Substitutions in a nanobody directed at a Bacteroidota thioesterase

Target, a thioesterase from Bacteroidota: MEKINLKGIFEFRPRYSETDQMGVVYYGNYATYFEVGRVELLRDLGMSYAKMEKCGTMLPVVHLDMDFKAGAKYDQELVLETLIKELPSRKISFYHTLKNKAGKTLVTGKVVLVFVDTKSFKTKQCPDDLKALLLKASSTQL

Starting nanobody: QVQLVESGGGLVQAEGSLRLSCLVSGDLFRSATLGWYRQAPGKQREFVARIAPLGSTKYADSVRGRFTISKDNSKKTLYLQMGSLQPEDTAVYYCRLLYDKEYWGQGTQVTVSS

The predicted pose of the binder on its target:
Amino acid sequence: MEKINLKGIFEFRPRYSETDQMGVVYYGNYATYFEVGRVELLRDLGMSYAKMEKCGTMLPVVHLDMDFKAGAKYDQELVLETLIKELPSRKISFYHTLKNKAGKTLVTGKVVLVFVDTKSFKTKQCPDDLKALLLKASSTQL
Amino acid sequence: QVQLVESGGGLVQAEGSLRLSCLVSGDLFRSATLGWYRQAPGKQREFVARIAPLGSTKYADSVRGRFTISKDNSKKTLYLQMGSLQPEDTAVYYCRLLYDKEYWGQGTQVTVSS
Repeated sequence: MEKINLKGIFEFRPRYSETDQMGVVYYGNYATYFEVGRVELLRDLGMSYAKMEKCGTMLPVVHLDMDFKAGAKYDQELVLETLIKELPSRKISFYHTLKNKAGKTLVTGKVVLVFVDTKSFKTKQCPDDLKALLLKASSTQL
Repeated sequence: QVQLVESGGGLVQAEGSLRLSCLVSGDLFRSATLGWYRQAPGKQREFVARIAPLGSTKYADSVRGRFTISKDNSKKTLYLQMGSLQPEDTAVYYCRLLYDKEYWGQGTQVTVSS
């Protein structure tokens, strides 16, 4: 598997409505934060989800895992780091680390998506233009 | 309900300046990343600048050093100070709020004459 190293940053503060009775972010909301992180990373590379869909490629999620090390709280300043560590083939993997402002890891996770043709609904290889963008961005961030 | 309303666009001569404003209603202003995008005729919408909830900023290479993004939390207003404007800066400028999804304003036209 070909290695690359691309990182995206998404900063936010949870709203009160996103917390549960325990006074921390309800765990289901982390999946939404992860989604924003990966969508924004791809947009910064020049390949938004909307553009990919327009060009005939969808990216459904096929795997999600999370490790909850500590709860995030209402209005806490959070930093979500999103990494791509491997050049994609039929699947793309995103690695997430949610930290507080002090750099303490609160949640980690992995999301795997598969490239799917919008007309046939069959899996396919990562589009060549996305692969080129990933390679270019990885060499620039060195 | 989140609404974004841009203002401050107009016609300006090359090397001139403009300040865009975006008034944000609703409860996401402090929580979200805010930004400016632009779209010239026949082109895709492109990133201009963004500001994170804690004030860190990022700029497109094409505007770095000429544009400054800022915000006022008390007024719930995002700003873009545009200096040294060139004809290629001509576009509709859109305010964006990123939190659980993207929220967009309707845009304000900036036209830079030579």

The site ran along the target's Phe10–Phe12 strand into a loop carrying Arg13 and Arg15. Nearby, target helices presented Glu18, Val36, Glu40, Arg43 and Asp44, and another loop supplied Asp75 and Glu77. Numbering is sequential along each chain and follows no antibody scheme. All structures and outcomes were computed, not measured. Each step was compared with the reference, the best design up to that point.

Step 1 was Asp27Pro in CDR1, where the aspartate had formed a salt bridge with target Arg15. In summary, the prediction was a setback. The variant could not be placed reliably on the target. Losing the charge or stiffening the loop may have been responsible, and Asp27 stayed.

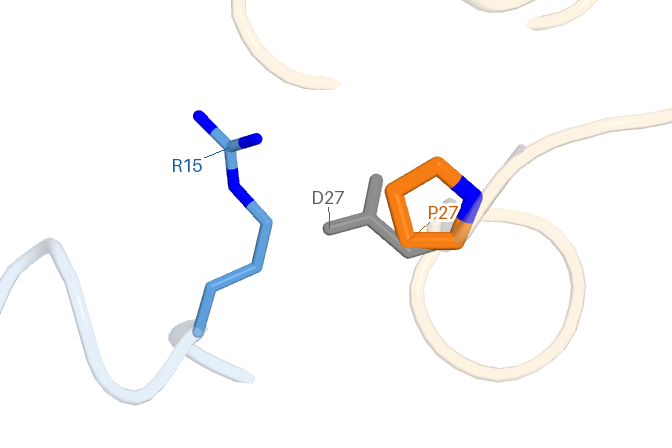
Asp27Pro overlaid on the reference pose near target Arg15, with the old side chain gray, the new one orange and target residues blue. In every panel, a dashed line is a polar contact in that particular model; the text goes by what most predictions agree on, which may be fewer bonds.

Step 2, Thr33Val, changed a CDR1 residue that hydrogen-bonded to the backbone of target Glu11. There was reason to expect weaker binding, and Thr33 was retained. No dependable pose emerged, but valine resembles threonine in shape and lacks its hydroxyl, which suggested that the polar group mattered.

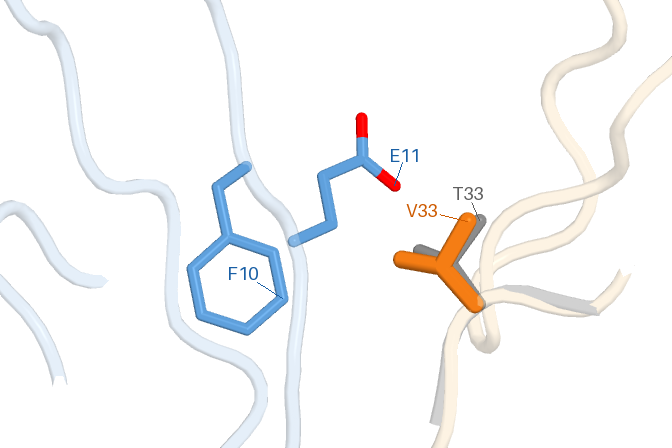
Thr33Val overlaid on the reference pose beside target Phe10 and Glu11.

Step 3 made Pro53Val in CDR2, where proline lay against target Glu11, Phe12 and Arg13. Predicted binding was much stronger, and the variant became the reference. Valine kept that packing, while the backbones of binder Val53 and Leu54 gained hydrogen bonds to target Glu11. Unlike proline, valine has a backbone NH, which probably helped the loop cradle the carboxylate.

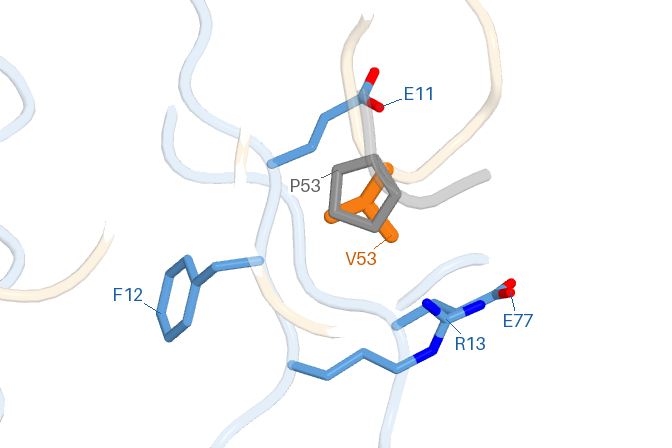
Pro53Val with target Glu11, Phe12, Arg13 and Glu77.

Step 4, Ala52His, replaced a CDR2 methyl group resting on target Glu11. Grafting it onto the reference greatly loosened the modelled grip, so it was dropped. The binding pose was uncertain. An imidazole ring was probably too large for a position so close to the target strand.

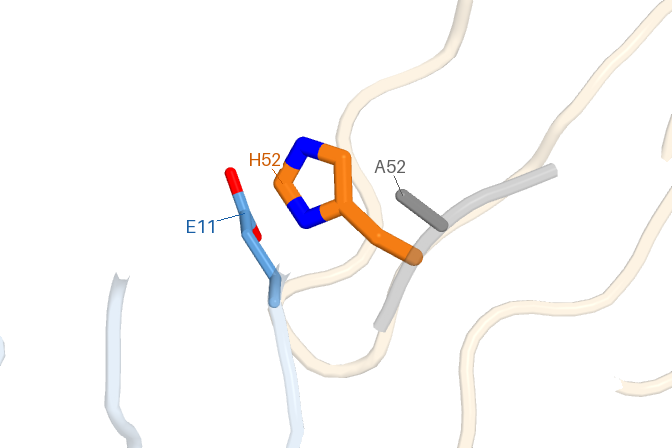
Ala52His beside target Glu11.

Step 5 combined Leu28Asp + Tyr99Arg. In CDR1, Leu28 had leaned on target Arg15. In CDR3, Tyr99 had touched target Phe12, Arg15 and Glu18, hydrogen-bonding to Glu18 and the backbone of Arg13 and Arg15. The pair improved predicted binding and was carried forward. Asp28 formed a salt bridge with target Arg15, and Arg99 with target Glu18. Arg99 also kept the packing on target Phe12 and Arg15 and the bond to the Arg13 backbone. The new charge pairs apparently outweighed its closeness to the positive Arg15, though this step could not apportion credit.

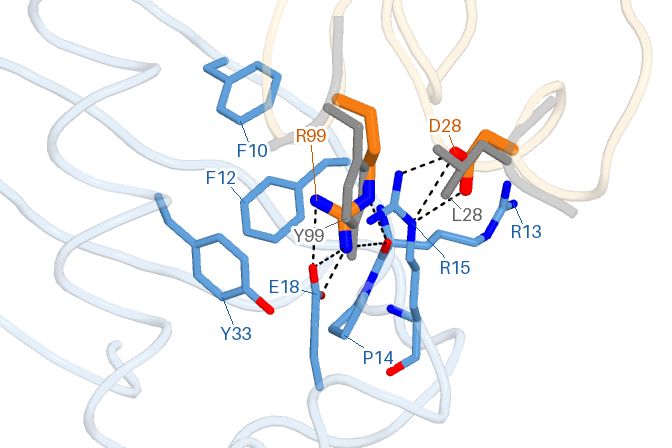
Leu28Asp + Tyr99Arg with target Phe12, Arg13, Arg15, Glu18 and their neighbours.

Step 6 was Arg99Val + Asp100Gly in CDR3, where Arg99 paired with target Glu18 and Asp100 with target Arg15. Once these were made, the binder was expected to grip far more loosely than the reference, and neither was kept. No trustworthy pose was obtained. Removing both charges was a plausible cause, as was added loop flexibility from glycine.

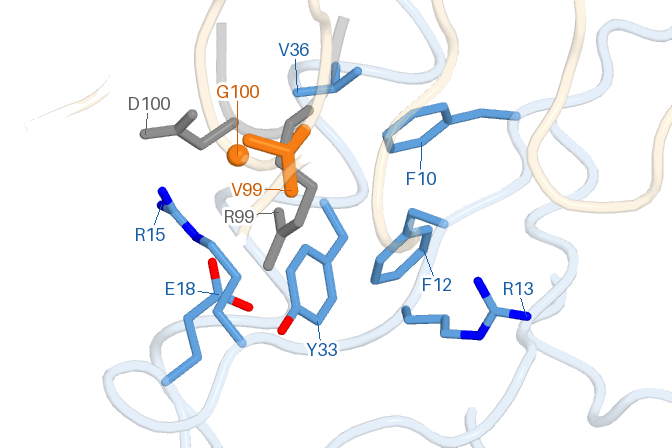
Arg99Val + Asp100Gly with target residues including Phe12, Arg15 and Glu18.

Step 7 introduced Leu98Tyr + Tyr103Phe in CDR3. Leu98 sat against target Phe10, Val36 and Glu40, while Tyr103 only grazed target Arg15. The computed result was a large setback, and the reference stood. Tyr98 lost target Phe10, and Phe103 made no lasting contact. Binder Ser31 and Thr33 lost their bonds to the target backbone, although Ser56 gained one to target Glu11. A bulky ring at position 98 may have shifted the binder, but neither substitution was tested alone.

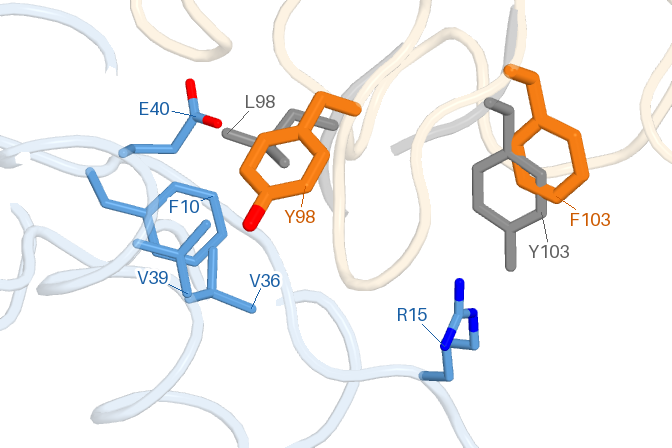
Leu98Tyr + Tyr103Phe with target Phe10, Arg15, Val36, Val39 and Glu40.

Step 8, Arg99Tyr, restored the original residue in place of the arginine paired with target Glu18, leaving binder Asp28 in position. There was reason to expect much weaker binding, so Arg99 stayed. Tyrosine packed broadly and hydrogen-bonded to target Glu18, but the salt bridge was gone, as was the bond from binder Thr33 to target Glu11. At least alongside Asp28, a positive charge seemed more valuable here than an aromatic surface.

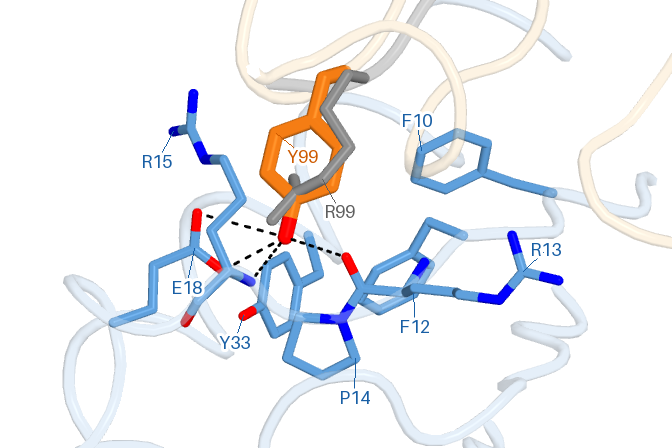
Arg99Tyr with target residues including Phe12, Arg13, Arg15 and Glu18.

Step 9 was Leu54Ile in CDR2. The leucine touched target Glu11 and Glu77, and its backbone bonded to Glu11. Modelled binding afterwards was far weaker, and Leu54 was retained. Isoleucine touched only target Glu11, and both binder positions 53 and 54 lost their backbone bonds to it. Branching next to the backbone probably disturbed the loop's fit at position 54.

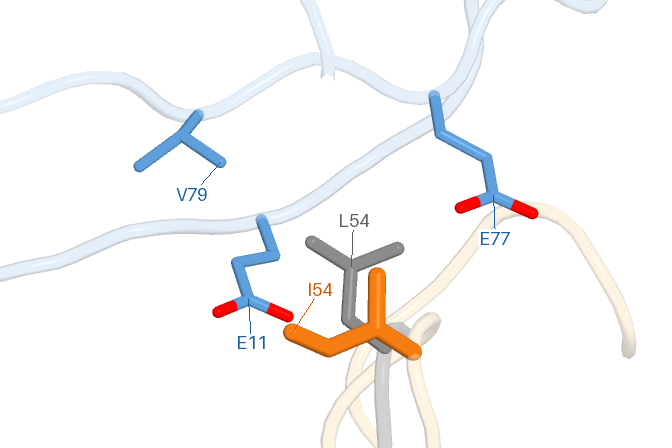
Leu54Ile with target Glu11, Glu77 and Val79.

Step 10, Val53Tyr, changed the CDR2 valine that bonded to target Glu11 and lay along Glu11, Phe12 and Arg13. Putting it into the reference sharply loosened the predicted grip, and it was discarded. With no reliable pose to inspect, the likeliest reading was that this spot suited a compact side chain and could not house a phenol ring.

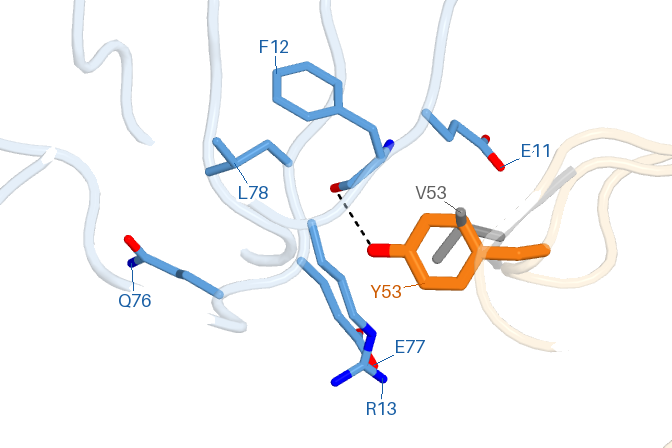
Val53Tyr with target Glu11 to Arg13 and Gln76 to Leu78.

Step 11 made Ser31Thr in CDR1, where serine rested on target Arg13 and shared a backbone-to-backbone hydrogen bond with it. The substitution greatly weakened computed binding and was not kept. Threonine preserved both interactions, so the contacts did not explain the loss.

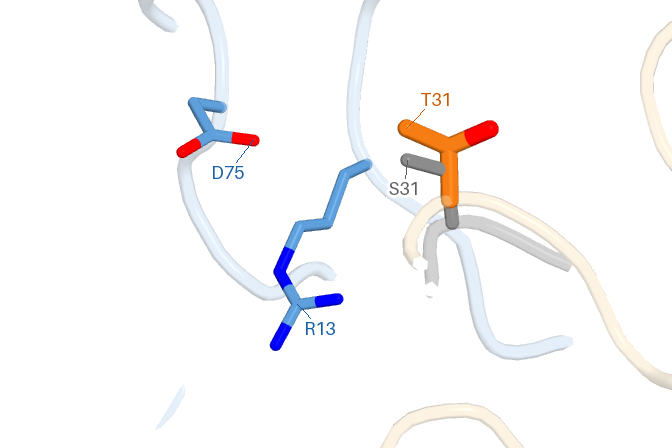
Ser31Thr with target Arg13 and Asp75.

Step 12, Asp28Tyr, replaced the CDR1 aspartate paired with target Arg15. With this change, the binder was predicted to hold far more loosely than the reference, and Asp28 stayed. Tyrosine lay against target Arg15 without a salt bridge, and binder Arg99 and Asp100 lost their contacts with that arginine. The ring appeared to disrupt an arrangement shared by CDR1 and CDR3.

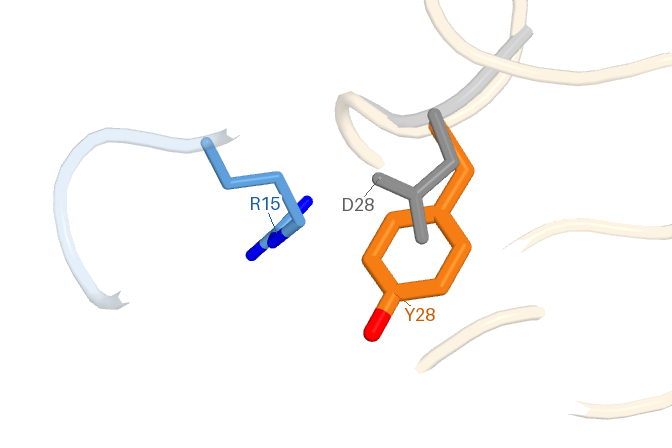
Asp28Tyr beside target Arg15.

Step 13 was Leu98Met, at the CDR3 position nestled against target Phe10, Val36 and Glu40. The prediction amounted to a setback, leaving the reference unchanged. Methionine kept target Val36 and Glu40 but missed Phe10, and binder Thr33 lost its bond to target Glu11. The Tyr98 variant had shown these losses too, suggesting that leucine's particular shape suited this patch.

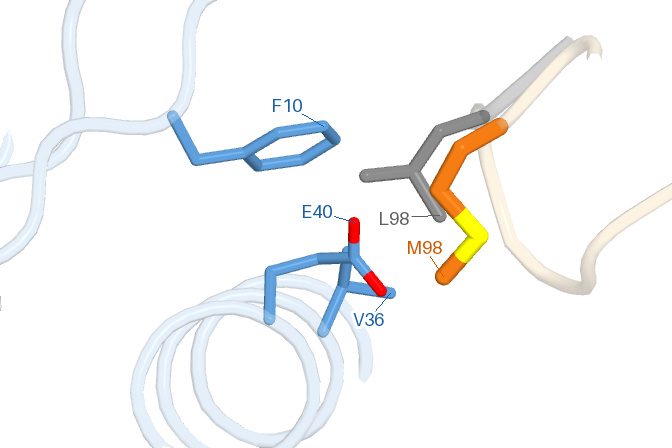
Leu98Met with target Phe10, Val36 and Glu40.

Step 14, Asp28Phe, again changed the CDR1 salt-bridge partner of target Arg15. Much weaker binding was to be expected, and the variant was set aside. Like tyrosine, phenylalanine rested on target Arg15 while binder Arg99 and Asp100 lost hold of it. This pointed to the exchange of a carboxylate for a bulky ring, with or without a hydroxyl.

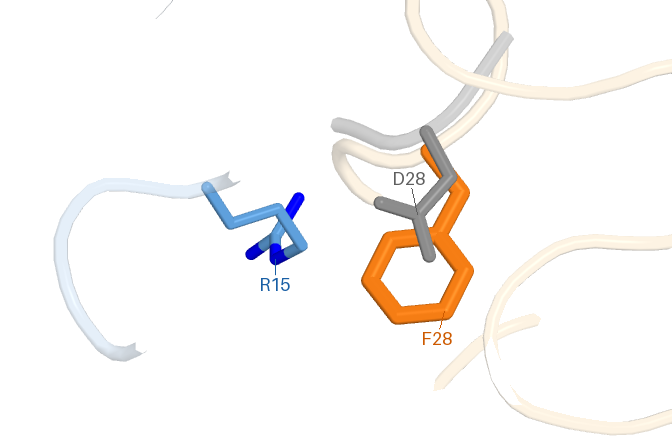
Asp28Phe beside target Arg15.

Step 15 made Arg50Ile in CDR2, where arginine formed a salt bridge with target Asp44. Predicted binding was far weaker, so Arg50 remained. The variant settled into no convincing pose. A short hydrocarbon side chain presumably could neither reach nor complement this acidic part of the target helix.

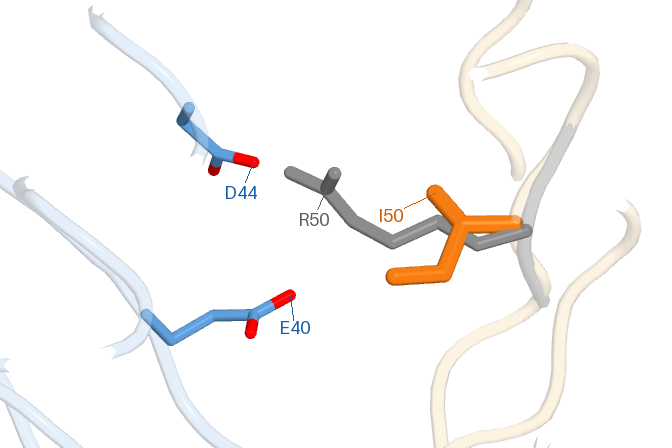
Arg50Ile overlaid on the reference pose near target Glu40 and Asp44.

Step 16, Ala52Gly, removed the CDR2 methyl group that touched target Glu11. Grafting it onto the reference improved the modelled grip, and it was carried forward. Glycine itself hardly met the target, but binder Thr33 now reached target Phe10, Val53 reached target Glu77, and Ser56 hydrogen-bonded to target Glu11. Less bulk probably let the neighbours settle closer, consistent with the histidine result.

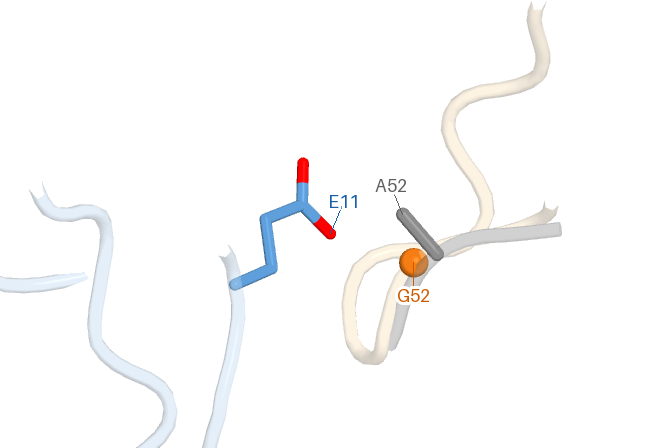
Ala52Gly beside target Glu11.

Step 17 combined Asp28Leu + Ser31Asn in CDR1. Asp28 had paired with target Arg15, and Ser31 had lain against target Arg13, bonded backbone to backbone. The variant was expected to grip about as tightly as the reference, which stayed in place. Leu28 traded the salt bridge for packing, while Asn31 kept serine's contacts and added a hydrogen bond to the backbone of target Arg13. A gain may have offset a loss, or both substitutions may have been nearly neutral.

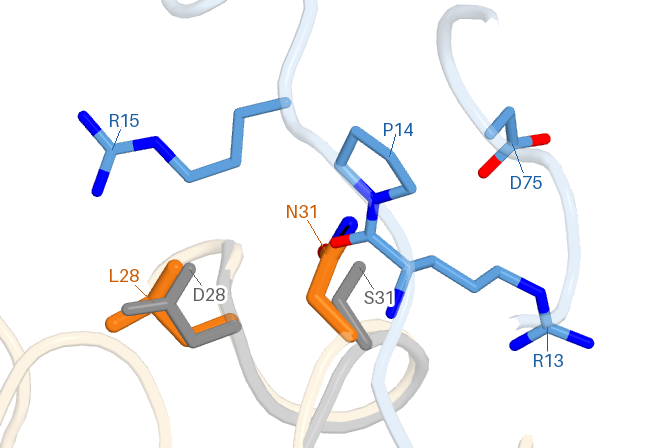
Asp28Leu + Ser31Asn with target Arg13, Pro14, Arg15 and Asp75.

The best design carried Leu28Asp + Ala52Gly + Pro53Val + Tyr99Arg. Its interface was modelled with confidence, and it was predicted to bind far better than the starting nanobody.

Final sequence: QVQLVESGGGLVQAEGSLRLSCLVSGDDFRSATLGWYRQAPGKQREFVARIGVLGSTKYADSVRGRFTISKDNSKKTLYLQMGSLQPEDTAVYYCRLLRDKEYWGQGTQVTVSS

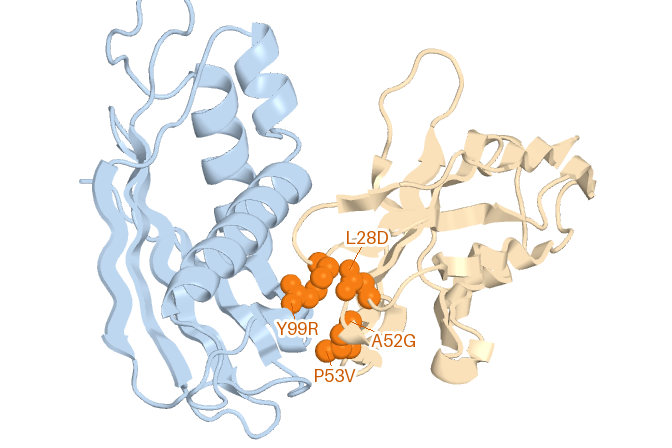
The final complex, with the target pale blue, the binder pale orange and side chains that differ from the start as orange spheres.

Overall, the predictions favored a binder that fitted closely along target Phe10 to Arg13. In CDR2, that meant glycine at 52, compact valine at 53 and leucine at 54, with the backbone at 53 and 54 joining Ser56 in bonding to target Glu11. In CDR1, Ser31 and Thr33 held the target backbone. In CDR3, leucine at 98 was the preferred cover for target Phe10 and Val36.

Around this core, the predictions favored complementary charges. Binder Arg50 met target Glu40 and Asp44, binder Arg99 met target Glu18, and binder Asp28 and Asp100 shared target Arg15, although leucine at 28 was tolerated alongside Asn31. Binder Arg30, Arg96 and Glu102 paired with target Asp75, Glu40 and Arg43 respectively, but were never varied.

The predictions argued against rings as large as histidine, phenylalanine or tyrosine where they were tried at binder positions 28, 52 and 53, against proline at 27, and against losing the charge at 50 or 99. Even conservative changes at 31, 33, 54 and 98 weakened predicted binding, so chemical similarity alone was a poor guide at this site.